# Mutating a nanobody against a Flavobacterium plasmid stabilization protein

The starting design was a 118-residue nanobody modelled against a plasmid stabilization protein from Flavobacterium sp. All structures and effects described here came from computation and remain unverified predictions.

Target sequence: MEIIFMNSYLRALKKIKNADLILDLNKAIENVENAVTFSEILNVKKLSGFSNCYRIKVNNYRIGLVLDNNVITFVQFEHRKDIYKKFP

Starting nanobody: QVQLQESGGGLVQAGGSLRLSCAASGTTSGIRGYGWYRQAPGKERELVAGIFPYDITYYADSVKSRFTISRDNAKNTVYLQMNSLKPEDTAVYYCAAYYSLSSSPSYWGQGTQVTVSS

Predicted starting complex, target first:
Amino acid sequence: MEIIFMNSYLRALKKIKNADLILDLNKAIENVENAVTFSEILNVKKLSGFSNCYRIKVNNYRIGLVLDNNVITFVQFEHRKDIYKKFP
Amino acid sequence: QVQLQESGGGLVQAGGSLRLSCAASGTTSGIRGYGWYRQAPGKERELVAGIFPYDITYYADSVKSRFTISRDNAKNTVYLQMNSLKPEDTAVYYCAAYYSLSSSPSYWGQGTQVTVSS
């Protein structure tokens, strides 16, 4: 599937201090990249109250996603306790 | 199979610079990313820099702003530019390659010694 990274997502990645987290993130990105359809993406959940917002679980962190016209935009990356303060 | 060969290590004065190179050969099509690890005597091997798909990079706090990872896909080569070197940067530096859907390196180089004297 086609992937876009927002600056908010990229800025969050630069703050990662845990090597294992960046490796698990790389695996999660590859799973999205290789998916033919959205239903093939692992650890994804739709956000209640929003038509096109989703999240992916990566350890104690969450990736905030927007799906539009078969394009997945990575919007935010944050700890599970804080992700819904910043996304959507 | 993949072979990784490091070069560019050596002895350098504190404050100096080195550029490490890692040449990948063999069946490189499955490689999704590269990492530079280091291991000082008596310590565990640690990831100091990584470069992944979409040019996503990682740096350990101890080397942030001093080290820069880059790659040249035409040469299948990964570089580590090390500036403002400190004695605590003394270690054996290993190139590592990550295969698809792996959270740990699939291939390792043999390592190159970096020694920073005060």

Residues were numbered sequentially along each chain, not by an antibody scheme. The nanobody sat mainly on the target helix running from Ala19 to Asn34. Its CDR2 laid Phe52, Tyr54, Ile56 and Tyr58 over a largely hydrophobic surface, while Arg32 in CDR1 paired with the target's Glu30 and Glu33. In CDR3, Tyr98 touched the target's Leu23 and Leu101 met Glu30. Framework residues reached the target's Lys14, Lys17 and Ala19.

Each mutant was built on the baseline, the best design at that point, and compared with it.

## CDR2 and CDR1 along the helix

Y54L+I56L+S104T gave a large predicted loss. The binder's Tyr54 had packed against the target's Phe5, Ile29 and Glu33 and hydrogen-bonded to Glu33. Ile56 had touched the target's Leu13, while Ser104 had no steady partner. The mutant had no reliable pose. Losing the tyrosine's ring and hydroxyl was a plausible cause, but the three mutations could not be separated.

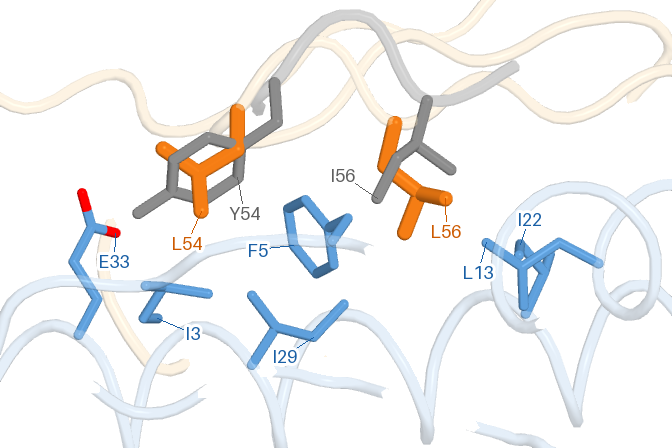
Y54L and I56L near target Phe5, Leu13, Ile29 and Glu33, with old side chains in gray, new ones in orange and target residues in blue. Throughout, dashed lines are the polar contacts of just the one model drawn; the text follows the consensus of the predictions, so the two can differ.

R32L was strongly disfavored by the calculation. The binder's Arg32 had formed salt bridges with the target's Glu30 and Glu33, and with leucine the complex could not be placed confidently. This acidic patch probably needed a positive partner.

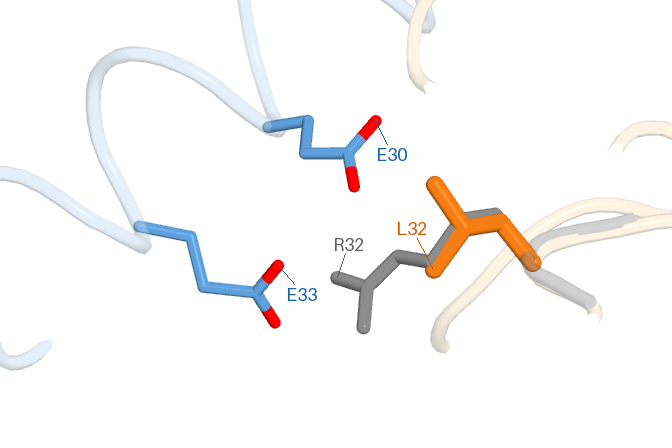
R32L laid onto the earlier pose, beside target Glu30 and Glu33.

G33S left predicted affinity about the same. Where the binder's glycine had made no steady contact, serine hydrogen-bonded to the target's Asn26, but Arg32 stopped packing on Glu30. The two effects may have cancelled, and Gly33 was retained.

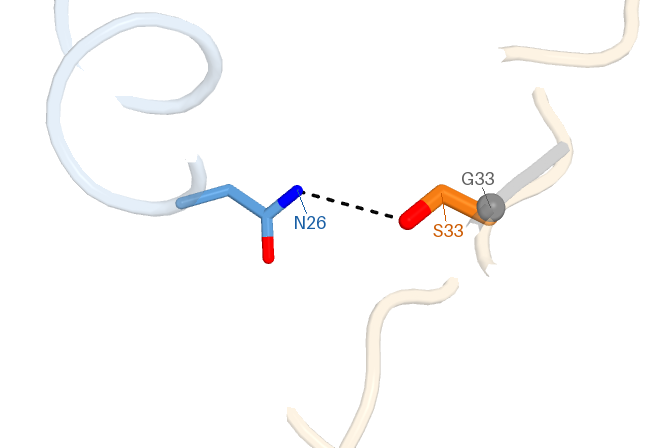
G33S beside target Asn26.

## CDR3 and the polar face of the helix

With Y99K, computed binding went up, and the mutant became the baseline. Neither tyrosine nor lysine at this CDR3 position made steady contact with the target, but the binder's Ser103 gained a hydrogen bond to the target's Asp24. The benefit may have come indirectly, through loop shape or charge.

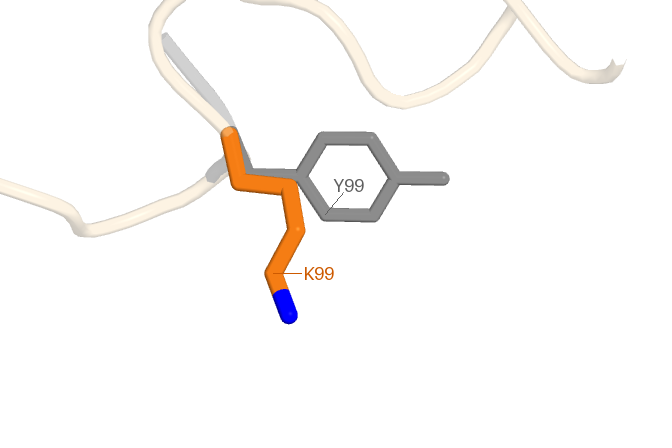
Y99K, with no target residue close enough to be drawn.

S100Y produced a large predicted loss. The binder's Ser100 had hydrogen-bonded to the target's Glu30, and no dependable pose emerged with tyrosine. The larger ring may have fitted poorly among these particular neighbors.

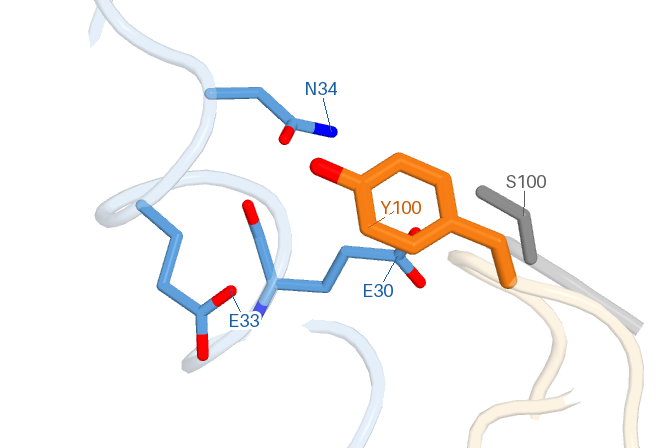
S100Y laid onto the earlier pose, near target Glu30, Glu33 and Asn34.

Predicted affinity was far lower for Y54L+L101M+S103R. The three replaced binder residues had each hydrogen-bonded to a target carboxylate: Tyr54 to Glu33, Leu101 through its backbone to Glu30, and Ser103 to Asp24. The mutant's placement was uncertain. Y54L had now appeared in two large losses, though never alone.

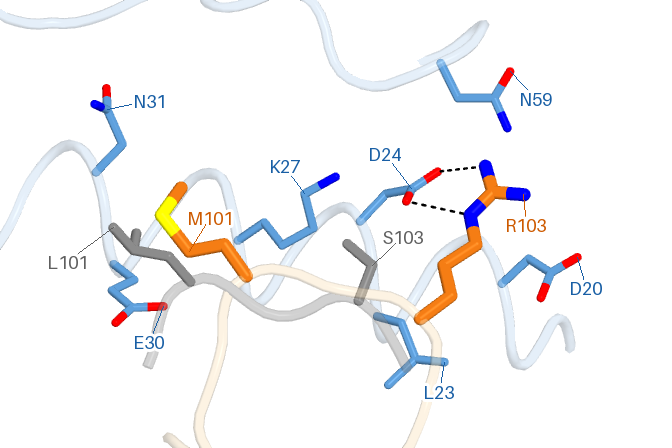
L101M and S103R near target Leu23, Asp24, Lys27, Glu30 and Asn31.

## CDR2 and the hydrophobic surface

Y58W was favored by the calculation and was carried forward. The binder's Tyr58 had packed on the target's Ala19 and Ile22. Tryptophan kept both, added packing on Ile16 and hydrogen-bonded to that residue's backbone. The indole seemed to suit this edge of the site by offering a broader ring together with an NH donor.

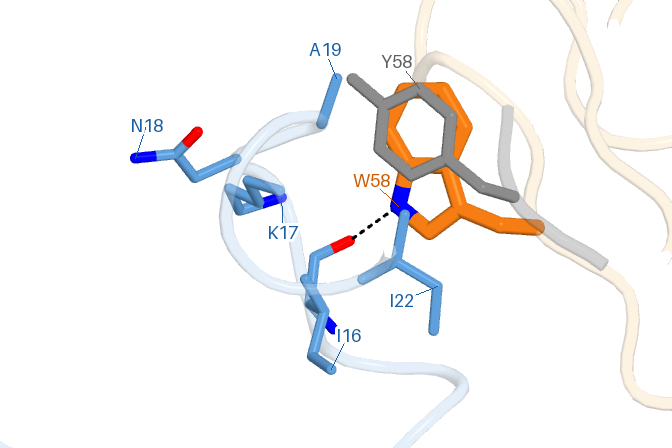
Y58W beside target residues Ile16 through Ala19 and Ile22.

Computed binding went down with I56L. Leucine kept the contact with the target's Leu13 and added Ile22, but the binder's Tyr54 lost its packing on Glu33, and Arg32 lost a backbone hydrogen bond it had acquired with Asn26. The different branching may have shifted the surrounding loops, so Ile56 stayed.

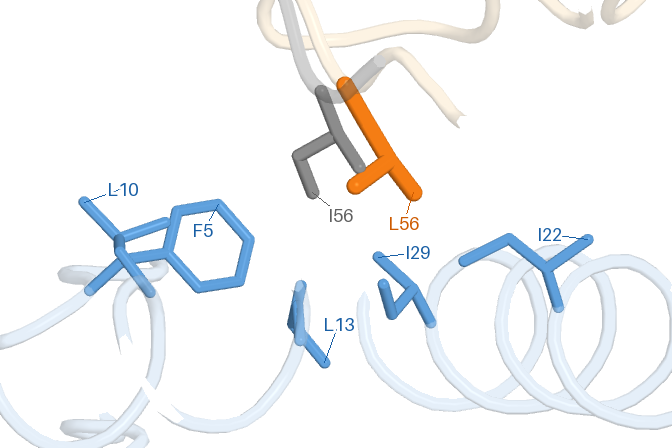
I56L among target Phe5, Leu10, Leu13, Ile22 and Ile29.

## Contacts with the target's carboxylates

S103E brought a large predicted loss. The binder's Ser103 had hydrogen-bonded to the target's Asp24, whereas glutamate found no steady partner. The bond from Arg32 to the target's Asn26 also disappeared. Repulsion between the new carboxylate and Asp24 was a likely contributor.

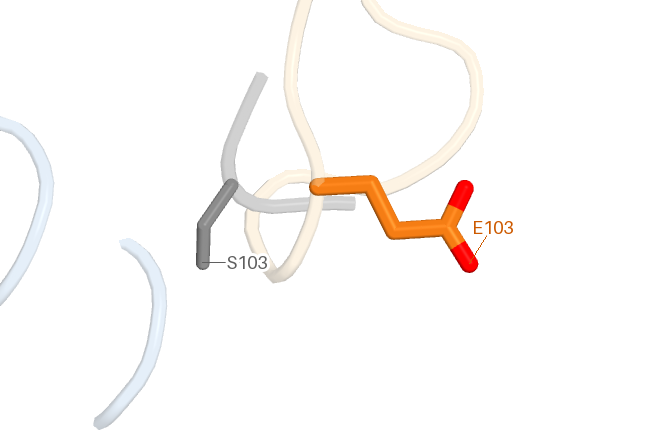
S103E, with the old binder laid onto the new pose and no target residue close enough to be drawn.

The calculation strongly disfavored R32G+I56V+L101V. All three binder side chains became smaller: Arg32 had bridged the target's Glu30 and Glu33, Ile56 had touched Leu13, and Leu101 had packed on Glu30. No trustworthy pose was found. The result echoed R32L, although the valines may also have contributed.

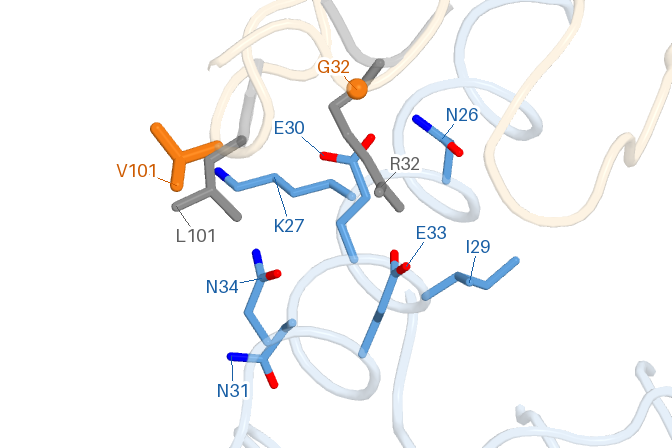
R32G and L101V near target Asn26, Glu30, Asn31 and Glu33.

For S100I, computed binding fell steeply. Isoleucine could not reproduce the serine's hydrogen bond to the target's Glu30 and made no steady contact. The binder's Arg32 again lost its bond to Asn26. A purely hydrophobic side chain appeared ill suited to this polar spot.

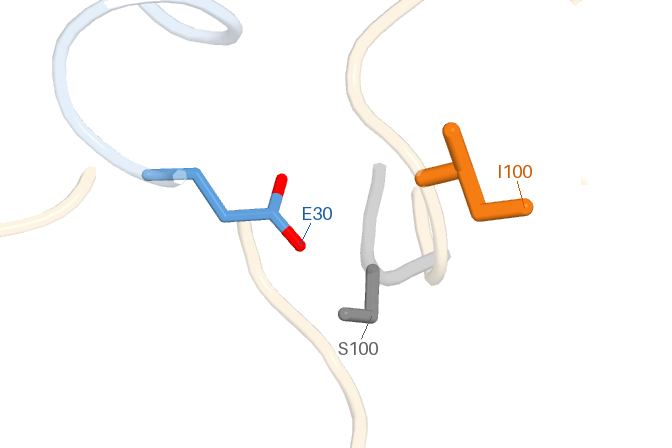
S100I beside target Glu30.

## The aromatic residues of CDR2

F52S+W58D+S103T gave a much lower predicted affinity. The binder's Phe52 had covered the target's Ile22, Leu23 and Asn26, Trp58 had covered Ile16, Ala19 and Ile22, and Ser103 had bonded to Asp24. The model could not settle on a pose. Replacing two rings with small polar groups probably removed much of the hydrophobic contact, though no mutation was isolated.

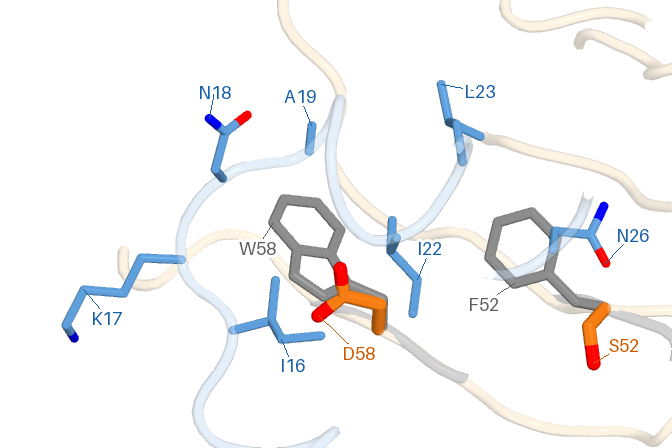
W58D and F52S laid onto the earlier pose, near target Ile16, Ala19, Ile22, Leu23 and Asn26.

A large predicted loss followed R32E+F52Y+P53Y. The binder's Arg32 had paired with two target glutamates, Phe52 had packed on the helix, and Pro53 had only grazed Asn26. The new pose was unreliable. Placing a negative charge by Glu30 and Glu33 was a likely problem, but the added bulk in CDR2 could also have mattered.

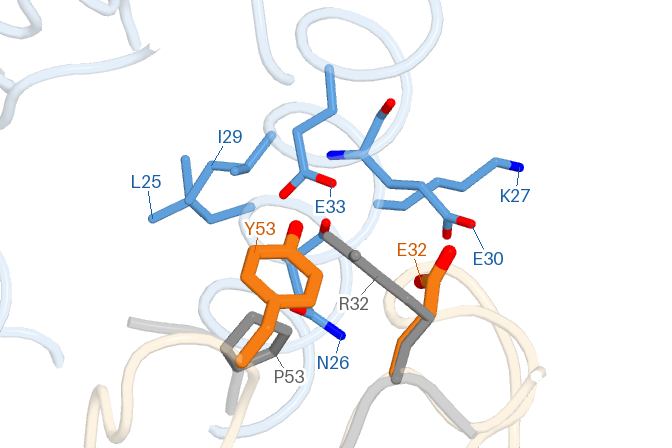
R32E and P53Y laid onto the earlier pose, near target Asn26, Ile29, Glu30 and Glu33.

Y54F sharply lowered computed binding. Phenylalanine still packed on the target's Phe5, Ile29 and Glu33 and even reached Ile3, but the hydrogen bond to Glu33 was gone. Elsewhere, the binder's Asp61 gained packing on Lys17, while Arg32, Phe52 and Ile56 lost contacts with Asn26, Ile22 and Leu13, respectively. Since only a hydroxyl had been removed, that group probably helped hold the loop in place.

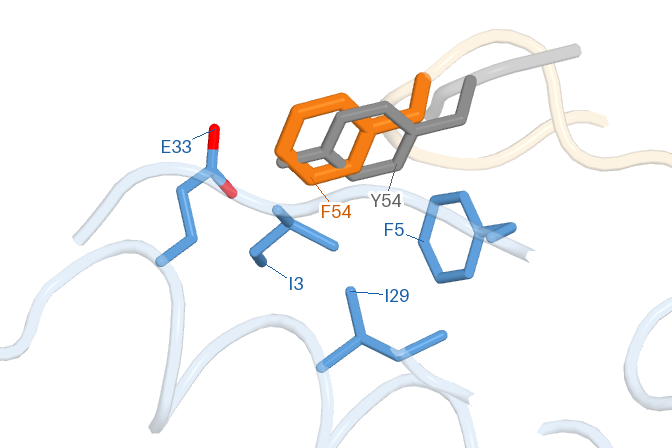
Y54F beside target Ile3, Phe5, Ile29 and Glu33.

## CDR2 and CDR3 around the target's Glu30

P53S+S100Y+S103T yielded a predicted gain and became the baseline. Where proline had grazed the target's Asn26, the binder's Ser53 made a backbone hydrogen bond to it and also bonded to and packed on Glu30. Tyr100 replaced the serine's bond to Glu30 with hydrogen bonds to Glu33 and the backbones of Glu30 and Asn34, packing on the latter two. Thr103 traded the Asp24 bond for packing on Leu23 and Lys27.

The binder's Tyr54, Asp61 and Leu101 also gained packing, while Arg32 let go of Asn26 and Glu30 but kept Glu33. S100Y alone had been strongly disfavored on an earlier baseline, so its effect evidently depended on context. Ser53 taking over Glu30 may have helped accommodate the ring, but no single mutation could be credited.

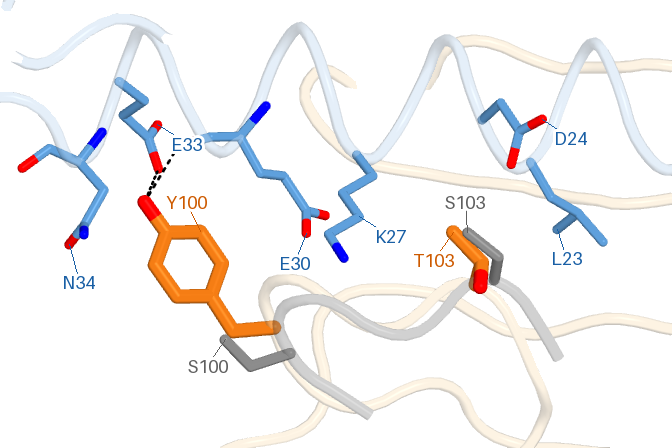
S100Y and S103T near target Leu23, Asp24, Lys27, Glu30, Glu33 and Asn34.

S102R made no appreciable difference to computed binding. Serine and arginine at this CDR3 position both only brushed the target's Glu30, so the added charge apparently went unused. The baseline was kept.

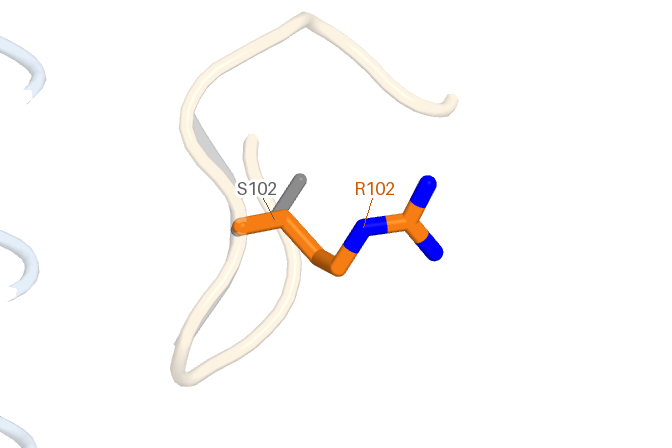
S102R, with no target residue close enough to be drawn.

## The resulting interface

The best design carried P53S+Y58W+Y99K+S100Y+S103T. Its modelled interface was confident, and its predicted affinity was far higher than that of the start.

Final nanobody: QVQLQESGGGLVQAGGSLRLSCAASGTTSGIRGYGWYRQAPGKERELVAGIFSYDITWYADSVKSRFTISRDNAKNTVYLQMNSLKPEDTAVYYCAAYKYLSTSPSYWGQGTQVTVSS

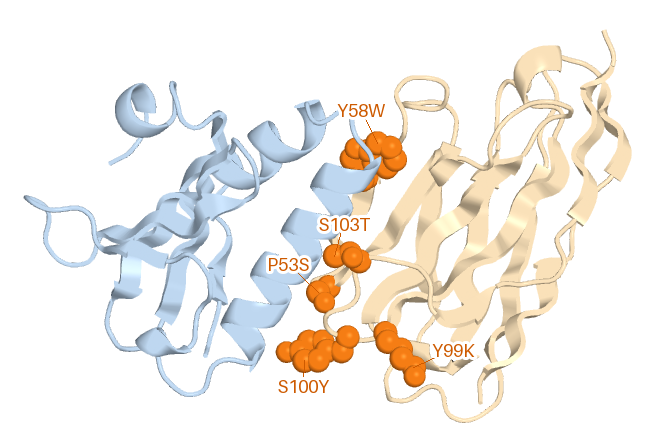
The final complex, with the target in pale blue, the binder in pale orange and side chains that differ from the start as orange spheres.

The predictions favored a binder that covered the target's hydrophobic surface with large side chains: Phe52 on Ile22 and Leu23, Ile56 on Phe5, Leu10 and Leu13, and Trp58 on Ala19 and Ile22 with a bond to the Ile16 backbone. Position 54 called for tyrosine, supplying both a ring for Phe5 and Ile29 and a hydroxyl for Glu33.

At the target's Glu30 and Glu33, they favored a positive charge at binder position 32 and hydrogen-bond donors nearby. Ser53, Tyr100 and Thr103 were supported only as a set, and Lys99 helped without steady contact. The changes to avoid were removing Arg32 or the Tyr54 hydroxyl, leucine at 56, isoleucine at 100, glutamate at 103 and, less certainly, small polar replacements for the rings at 52 and 58.